Changing a minibinder against NudI

The target is the nucleoside triphosphatase NudI from Salmonella typhimurium.

Target sequence: MRQRTIVCPLIQNDGCYLLCKMADNRGVFPGQWALSGGGVEPGERIEEALRREIREELGEQLILSDITPWTFRDDIRIKTYADGRQEEIYMIYLIFDCVSANRDICINDEFQDYAWVKPEELALYDLNVATRHTLALKGLL

Starting binder sequence: QPKIYEIPGYLLTDEDLKVIRDYLRENNISIQEFLKYSEEEWDAVLEAAAEASKGGRKFTLKR

Here is the predicted structure of the unmutated complex.
């Protein structure tokens, strides 16, 4: 079973949390909302991966004033290939509490939009499963 | 027991939230735009969403 380690920043500023709308392929349904983050690459330290993913996905103008490891969880995700074959992927999510000093976001092609969301409004967003789990663990859902 | 969300003016289930989101999508209203609506506009949208989904649905008001 293939394994992926994902660094996942839960970023807040002034009581609001950052959500990013995943790009979609022009389907009938709009893309779901997610936390930013991505895979740790071979030879990369965890903090390096976190800062690289933030820079790549959210831009160089976002200033993080605090980064604290919070928790981890795992899951088995099923990937379905075009020929109908399924692959189980063992996912390890390393989740960080992050505080930003500003709200300057420049999203990359993985996302189509972003929002700074009040805690009481998070449930209105169509969250992907992984993000819903993380926010629920945090007590925000 | 279904999860209940306390949204300003309402107590909503996951299923209620899905109905609202589907209505907004079908009418090309983003969540961010909807969040800027007045209370009266919110009430109108939720009433329309309930009617569009199926007869008999009503969202629970928070007093």
């Amino acid at each position: 079973m293939r394994q992926r380690t994902i660094v996942c920043p839960l970023i807040q500023n002034d009581g609001c949390y950052l959500l990013c709308k995943m790009a979609d392929n022009r389907g009938v349904f709009p893309g779901q909302w997610a936390l930013s983050g991505g895979g740790v690459e071979p030879g990369e330290r965890i903090e390096e991966a976190l800062r690289r993913e933030i820079r790549e996905e959210l831009g160089e103008q976002l200033i993080l004033s605090d980064i604290t490891p919070w928790t981890f969880r795992d899951d088995i995700r099923i990937k379905t290939y075009a020929d109908g074959r399924q692959e189980e992927i063992y996912m390890i999510y390393l989740i960080f509490d992050c505080v930003s000093a500003n709200r300057d976001i420049c999203i990359n092609d993985e996302f189509q939009d972003y929002a700074w969301v009040k805690p009481e409004e998070l449930a209105l967003y169509d969250l992907n499963v992984a993000t819903r789990h993380t926010l629920a663990l945090k007590g925000l859902l | 027991q279904p999860k209940i969300y306390e949204i300003p003016g309402y107590l909503l289930t996951d299923e209620d939230l899905k109905v609202i989101r589907d209505y907004l999508r079908e009418n090309n209203i983003s969540i961010q735009e909807f969040l800027k609506y007045s209370e009266e506009e919110w009430d109108a949208v939720l009433e329309a969403a309930a009617e569009a989904s199926k007869g008999g649905r009503k969202f629970t008001l928070k007093r």

All structures and binding effects here are predicted, not measured.

Problem: In step 1, is D14E/R25K/E33Q predicted to disrupt association with the target, taking the starting binder as the reference?

Solution: No, predicted association is about the same, so the reference stays. In the binder's first helix, E14 gains a salt bridge to target R132, while K25 loses the arginine's packing against target F29 and P30. Position 33 makes no steady contact either way. Gains and losses may cancel.

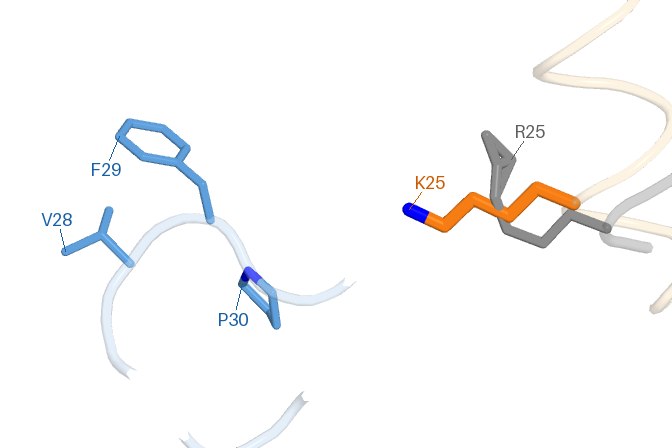
R25K near target V28, F29 and P30, with the old side chain gray, the new one orange and target residues blue. These views use one predicted model apiece and draw its polar contacts as dashes; the description keeps to bonds found in a majority of the models.

Problem: Is Q32P/F59L predicted to improve on the reference?

Solution: No, it is probably a setback and is dropped. Binder Q32, in the second helix, rests against target W33 and A115, while loop residue F59 has no steady contact. The variant cannot be placed reliably, so neither change can be singled out.

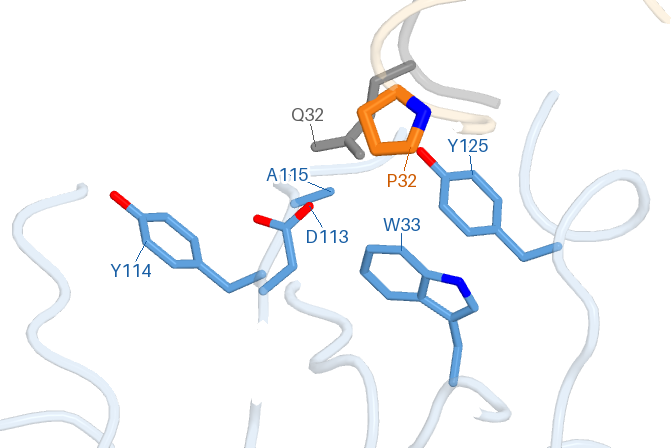
Q32P with target W33, A115 and Y125.

Problem: Is K3F/Y5V/I7A an expected upgrade for binding?

Solution: No, it is a predicted downgrade. In the reference, loop residue K3 hydrogen-bonds to the backbone of target L141, and first-strand Y5 and I7 cover target A123 and L124. The new pose is uncertain, but phenylalanine has no side-chain hydrogen-bond donor, and valine and alanine may be too short to cover that nonpolar surface.

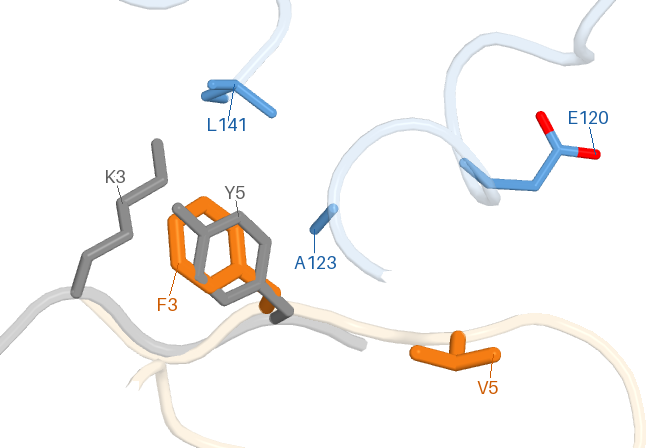
K3F and Y5V with target E120, A123 and L141, the old binder overlaid on the new pose.

Problem: Is L12Q/R25K predicted to bind more tightly than the reference?

Solution: No, less tightly, and its modelled position is unreliable. Binder L12, in the second strand, has no steady target contact. Since R25K is tolerated in step 1, suspicion falls on the polar glutamine, which might unsettle the binder's fold, although E14 could be masking a cost of R25K in that earlier variant.

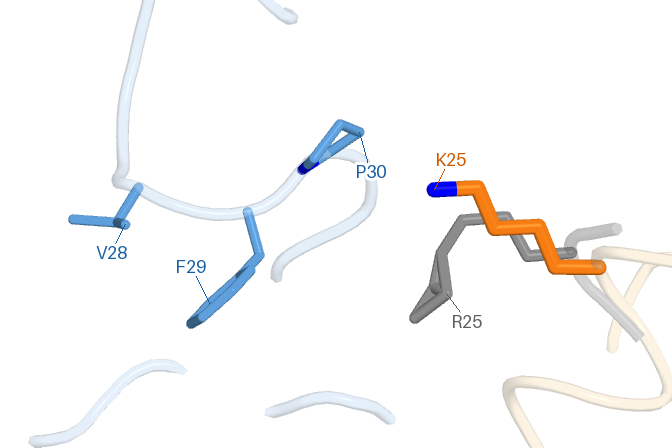
R25K beside target V28, F29 and P30.

Problem: Predict the effect of Y5W/L17N/Q32Y on complex formation.

Solution: Complex formation is predicted to be disfavoured. Binder Y5 and first-helix L17 both lie against target A123, and binder Q32 meets target W33 and A115. No dependable pose emerges. Polar asparagine may suit the alanine's methyl group poorly, or the larger rings may crowd the interface.

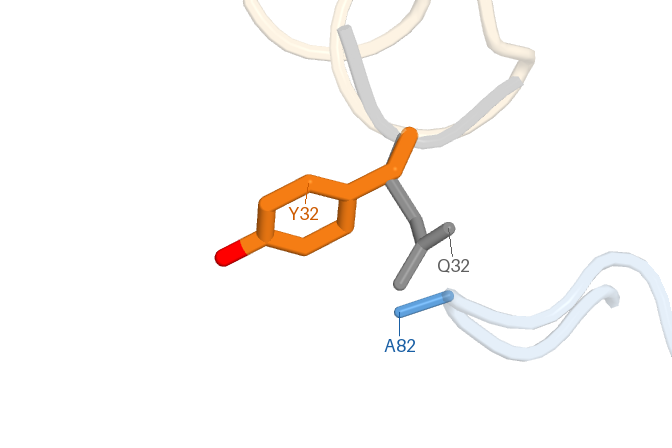
Q32Y with target A82, the old binder overlaid on the new pose.

Problem: Is P2A/K3S/Q32E expected to disrupt association?

Solution: Yes, predicted association suffers. Binder P2 has no steady contact, but serine may fall short of target L141, which K3 reaches. Binder E32 would also bring negative charge toward target D113. Both explanations are tentative because the new placement is unclear.

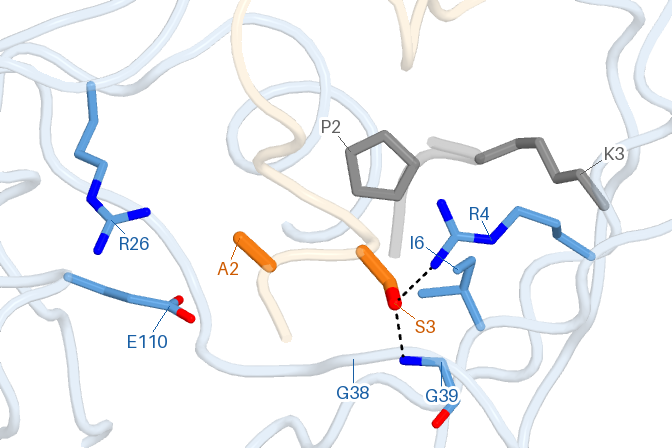
K3S and P2A with target R4, R26 and E110, the old binder overlaid on the new pose.

Problem: Would R25K/R57K/T60L be a predicted improvement on the reference?

Solution: No, it comes out roughly equal and is not kept. Binder loop residues R57 and T60 have no steady target contact, and both lysines preserve positive charge. Although the pose is uncertain, the result suggests that R25's packing against target F29 and P30 does not strictly require arginine.

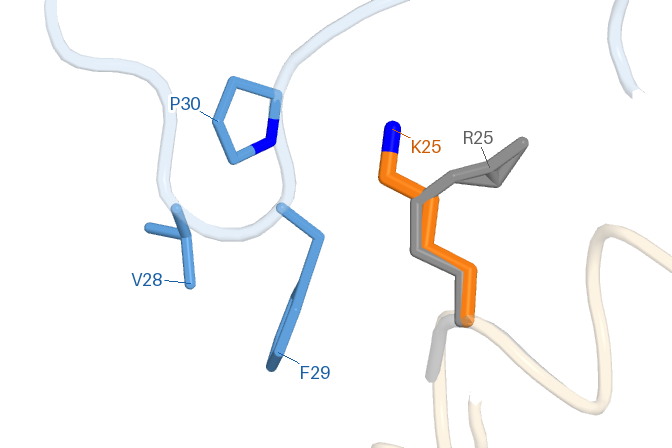
R25K alongside target V28, F29 and P30.

Problem: Is Y5F/R21W/I31Y a computed upgrade for binding?

Solution: No, it is a computed downgrade. Binder R21, in the first helix, hydrogen-bonds to the backbone of target A123 and lies along L124, Y125 and D126. Binder I31, in the second helix, also meets target L124 and Y125. Bulky rings may fit poorly here, and F5 lacks tyrosine's hydroxyl, but there is no trustworthy pose to check.

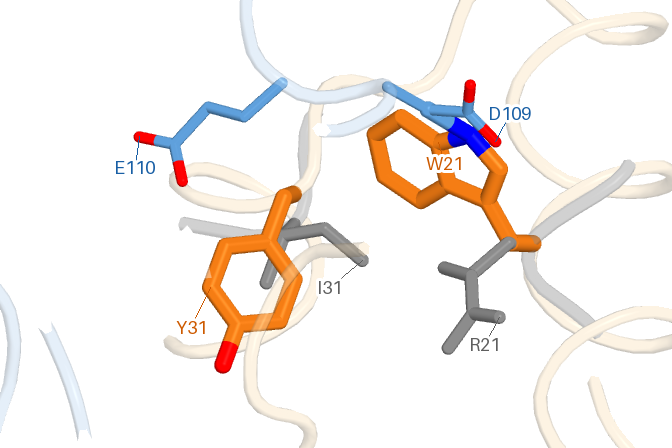
R21W and I31Y with target D109 and E110, the old binder overlaid on the new pose.

Problem: Is K3M/R21Y expected to bind more tightly than the reference?

Solution: No, weaker binding is predicted, with no clear placement. Both changes remove a positive binder residue that hydrogen-bonds to the target backbone, at L141 and A123 respectively. Losing those bonds or charges is a plausible cause.

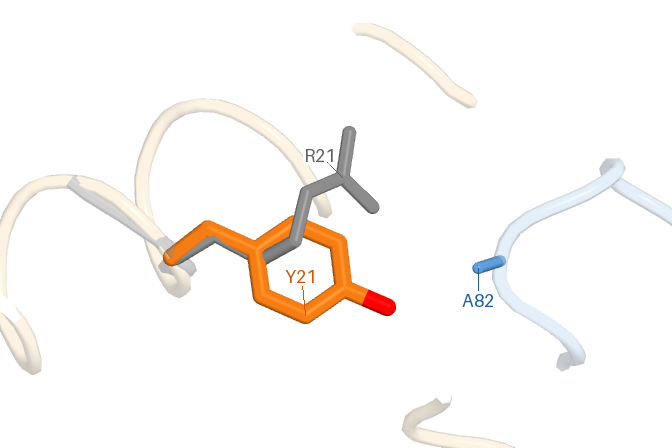
R21Y with target A82, the old binder overlaid on the new pose.

Problem: Predict how I31V/L61N affects complex formation.

Solution: Complex formation is predicted to be favoured, and this variant becomes the reference. Binder V31, one carbon smaller than isoleucine, still meets target L124 and Y125, and binder Y5 now reaches target L141. Loop position 61 stays out of steady contact. Valine may let the binder settle better, though asparagine could also contribute.

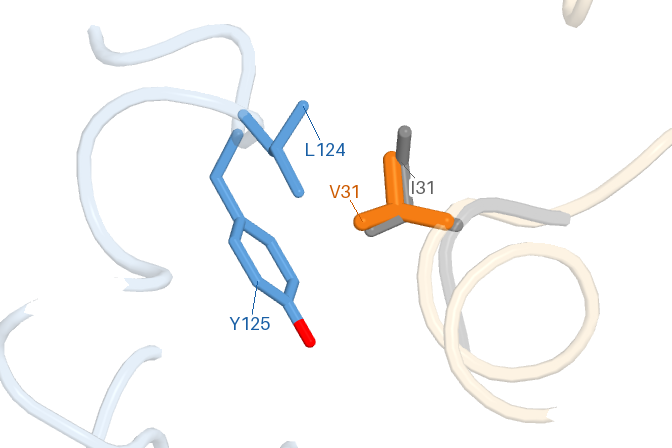
I31V with target L124 and Y125.

Problem: Is L17V/R25V/W42L predicted to disrupt association?

Solution: No, predicted association is essentially unaffected, and the reference stays. Binder V17 adds target L124 to its A123 contact, V25 trades target F29 for D126 while keeping P30, and third-helix L42 loses tryptophan's faint touch on target L124. Elsewhere, binder F34 gains contact with L124 as I7 loses it, and K3's hydrogen bonding shifts to the backbone of target G139 and L140. The interface seems rearranged without net benefit.

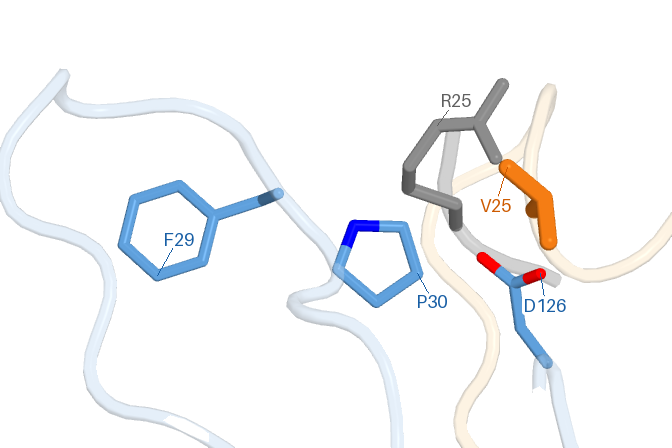
R25V with target F29, P30 and D126.

Problem: Is K3Y/I7L predicted to be an improvement on the reference?

Solution: No, it is a large setback. Tyrosine replaces the binder lysine that bonds to target L141, while leucine alters the branching of the side chain facing target L124. Either could spoil the fit, but the variant's pose is too uncertain to tell.

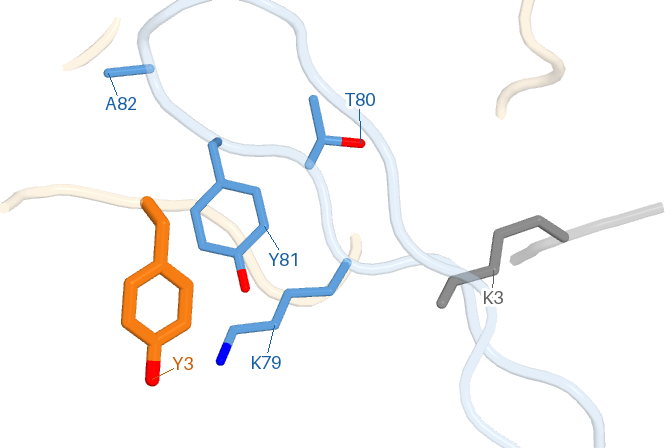
K3Y with target K79, T80, Y81 and A82, the old binder overlaid on the new pose.

Problem: Is Y5Q/R25Y a modelled upgrade for binding?

Solution: No, it is a severe predicted downgrade, without a reliable pose. Binder Y5 spans target A123 and L141, nonpolar partners that probably suit a ring better than an amide. Binder Y25 may also sit awkwardly beside target F29 and P30.

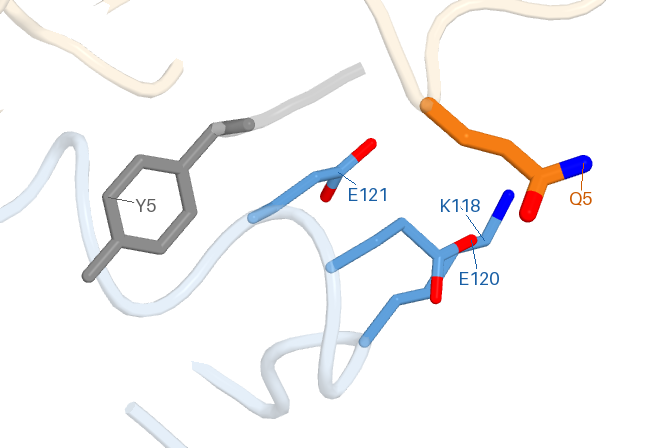
Y5Q with target K118, E120 and E121, the old binder overlaid on the new pose.

Problem: Is L17F/R25K/L35K computed to bind more tightly than the reference?

Solution: No, far weaker binding is predicted. Binder L35, in the second helix, contacts target E121 and L124. Lysine there might bury a charge against the leucine, while binder F17 might crowd target A123. R25K is tolerated in some earlier variants and seems less suspect, though the new contacts are unknown.

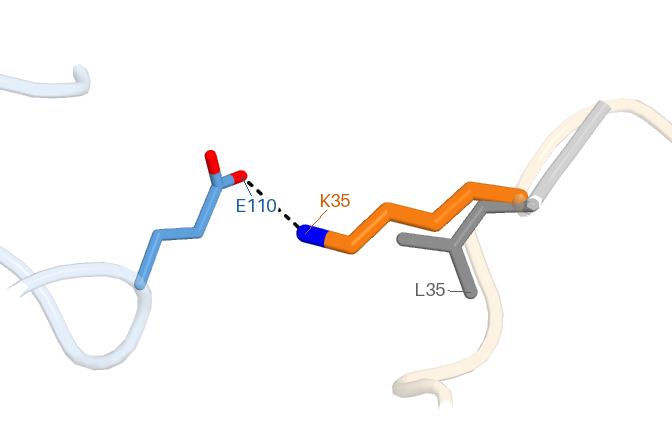
L35K with target E110, the old binder overlaid on the new pose.

Problem: Predict the outcome of E6D/D14E/G55S for complex formation.

Solution: It is predicted to be favoured, and all three changes enter the reference. Binder E14, longer than aspartate, again forms a salt bridge with target R132, this time with R25 retained. First-strand D6 grazes target E120, and loop residue S55 has no steady contact. The salt bridge is a likely contributor, but its effect is not isolated.

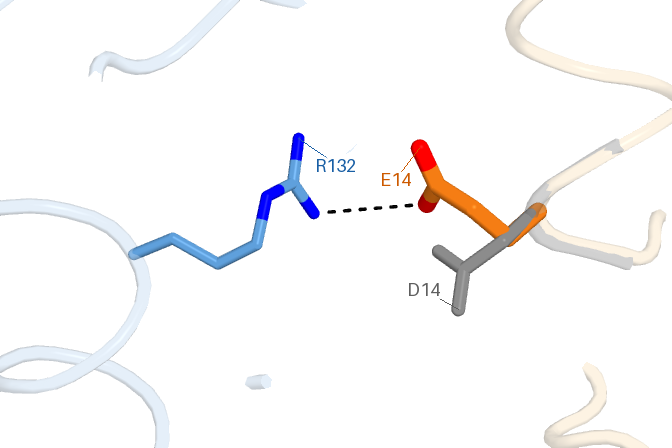
D14E with target R132.

Problem: Is E26D/Q32P/K54G expected to disrupt association?

Solution: No, predicted association is slightly promoted, making this the reference. Binder P32 keeps target W33 and gains Y125, giving up A115 and a hydrogen bond to D113. Binder F34 picks up target L124 as I7 lets go, while positions 26 and 54 make no steady contact. Proline can suit the beginning of a helix, but given step 2, any benefit may depend on the accompanying sequence.

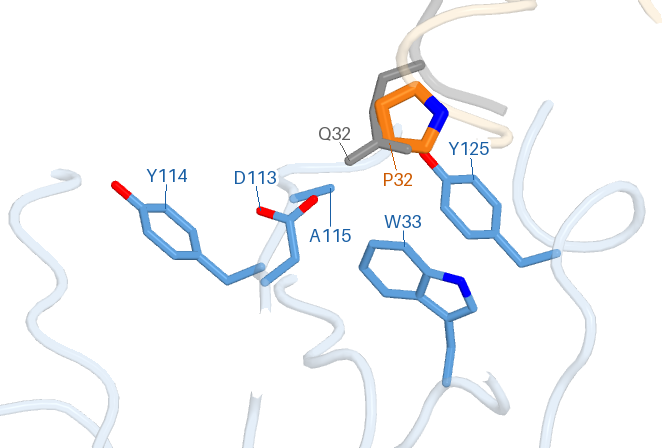
Q32P with target W33, D113, A115 and Y125.

Problem: Would P8K/L12F/V19I be a predicted improvement on the reference?

Solution: Yes, a large one, and it becomes the reference. The contacts do not explain it. Binder loop residue K8 only brushes target E121, as proline does, and neither F12 nor first-helix I19 steadily touches the target. The larger nonpolar side chains might improve the binder's internal packing, and lysine might complement the nearby negative charge.

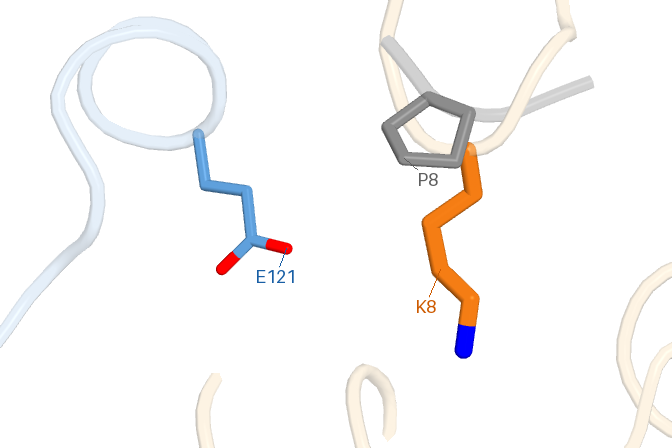
P8K with target E121.

Problem: Is I7N/K8H/L35Y an expected upgrade for binding?

Solution: No, it is a steep predicted downgrade and is dropped. In the reference, binder I7 again meets target L124, K8 skims target E121, and L35 nestles against target E121, L124 and Y125. The new placement is unresolved, but asparagine may be too polar and tyrosine too bulky, while histidine largely removes the charge at position 8.

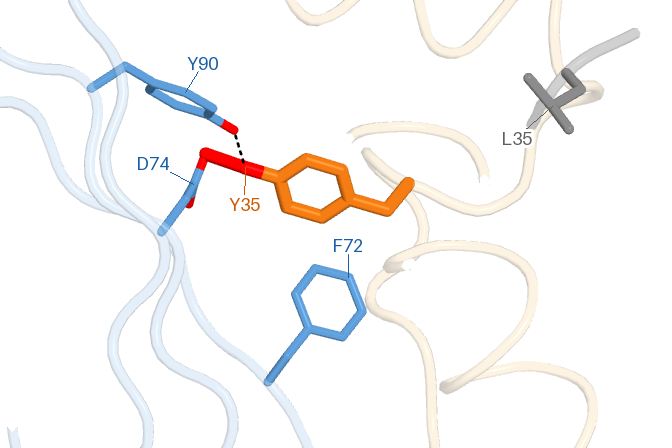
L35Y with target F72, D74 and Y90, the old binder overlaid on the new pose.

The best design comes from step 17 and is predicted to be far better than the start. It carries E6D/P8K/L12F/D14E/V19I/E26D/I31V/Q32P/K54G/G55S/L61N.

Final sequence: QPKIYDIKGYLFTEEDLKIIRDYLRDNNISVPEFLKYSEEEWDAVLEAAAEASGSGRKFTNKR

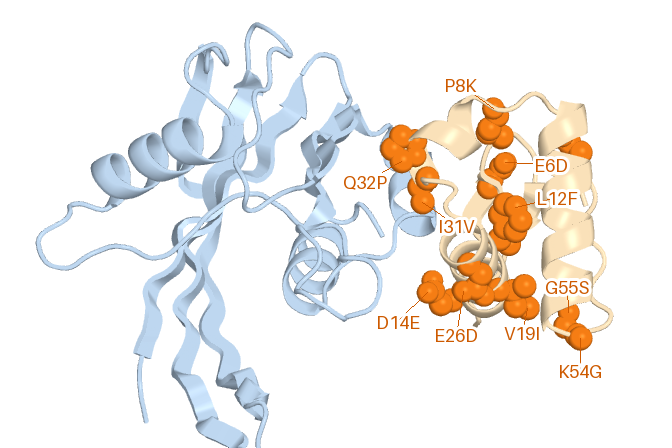
The final complex, with the target pale blue, the binder pale orange and side chains that differ from the start as orange spheres.

The predictions favour a nonpolar cluster around target A123, L124 and Y125. In the confidently modelled final interface, binder I7, L17, V31, F34, L35 and W42 surround target L124, binder Y5 covers target A123, and binder P32 meets target W33 and Y125. Aliphatic side chains appear to suit positions 7, 17, 31 and 35, and tyrosine position 5. Long, positive side chains are favoured at binder K3, against target L141, and at binder R21, which hydrogen-bonds to the backbone of target A123, L124 and Y125 despite the like charge of target R132 nearby.

Binder position 25 seems more forgiving. Glutamate at 14 may help, although its salt bridge is not among the final contacts, and the predictions favour keeping K8, F12 and I19 together. With the caution that every change is tested alongside others, they argue against replacing binder K3, Y5 or R21, putting polar side chains at 7, 12, 17 or 35, or placing aromatic rings at 17, 31 or 35.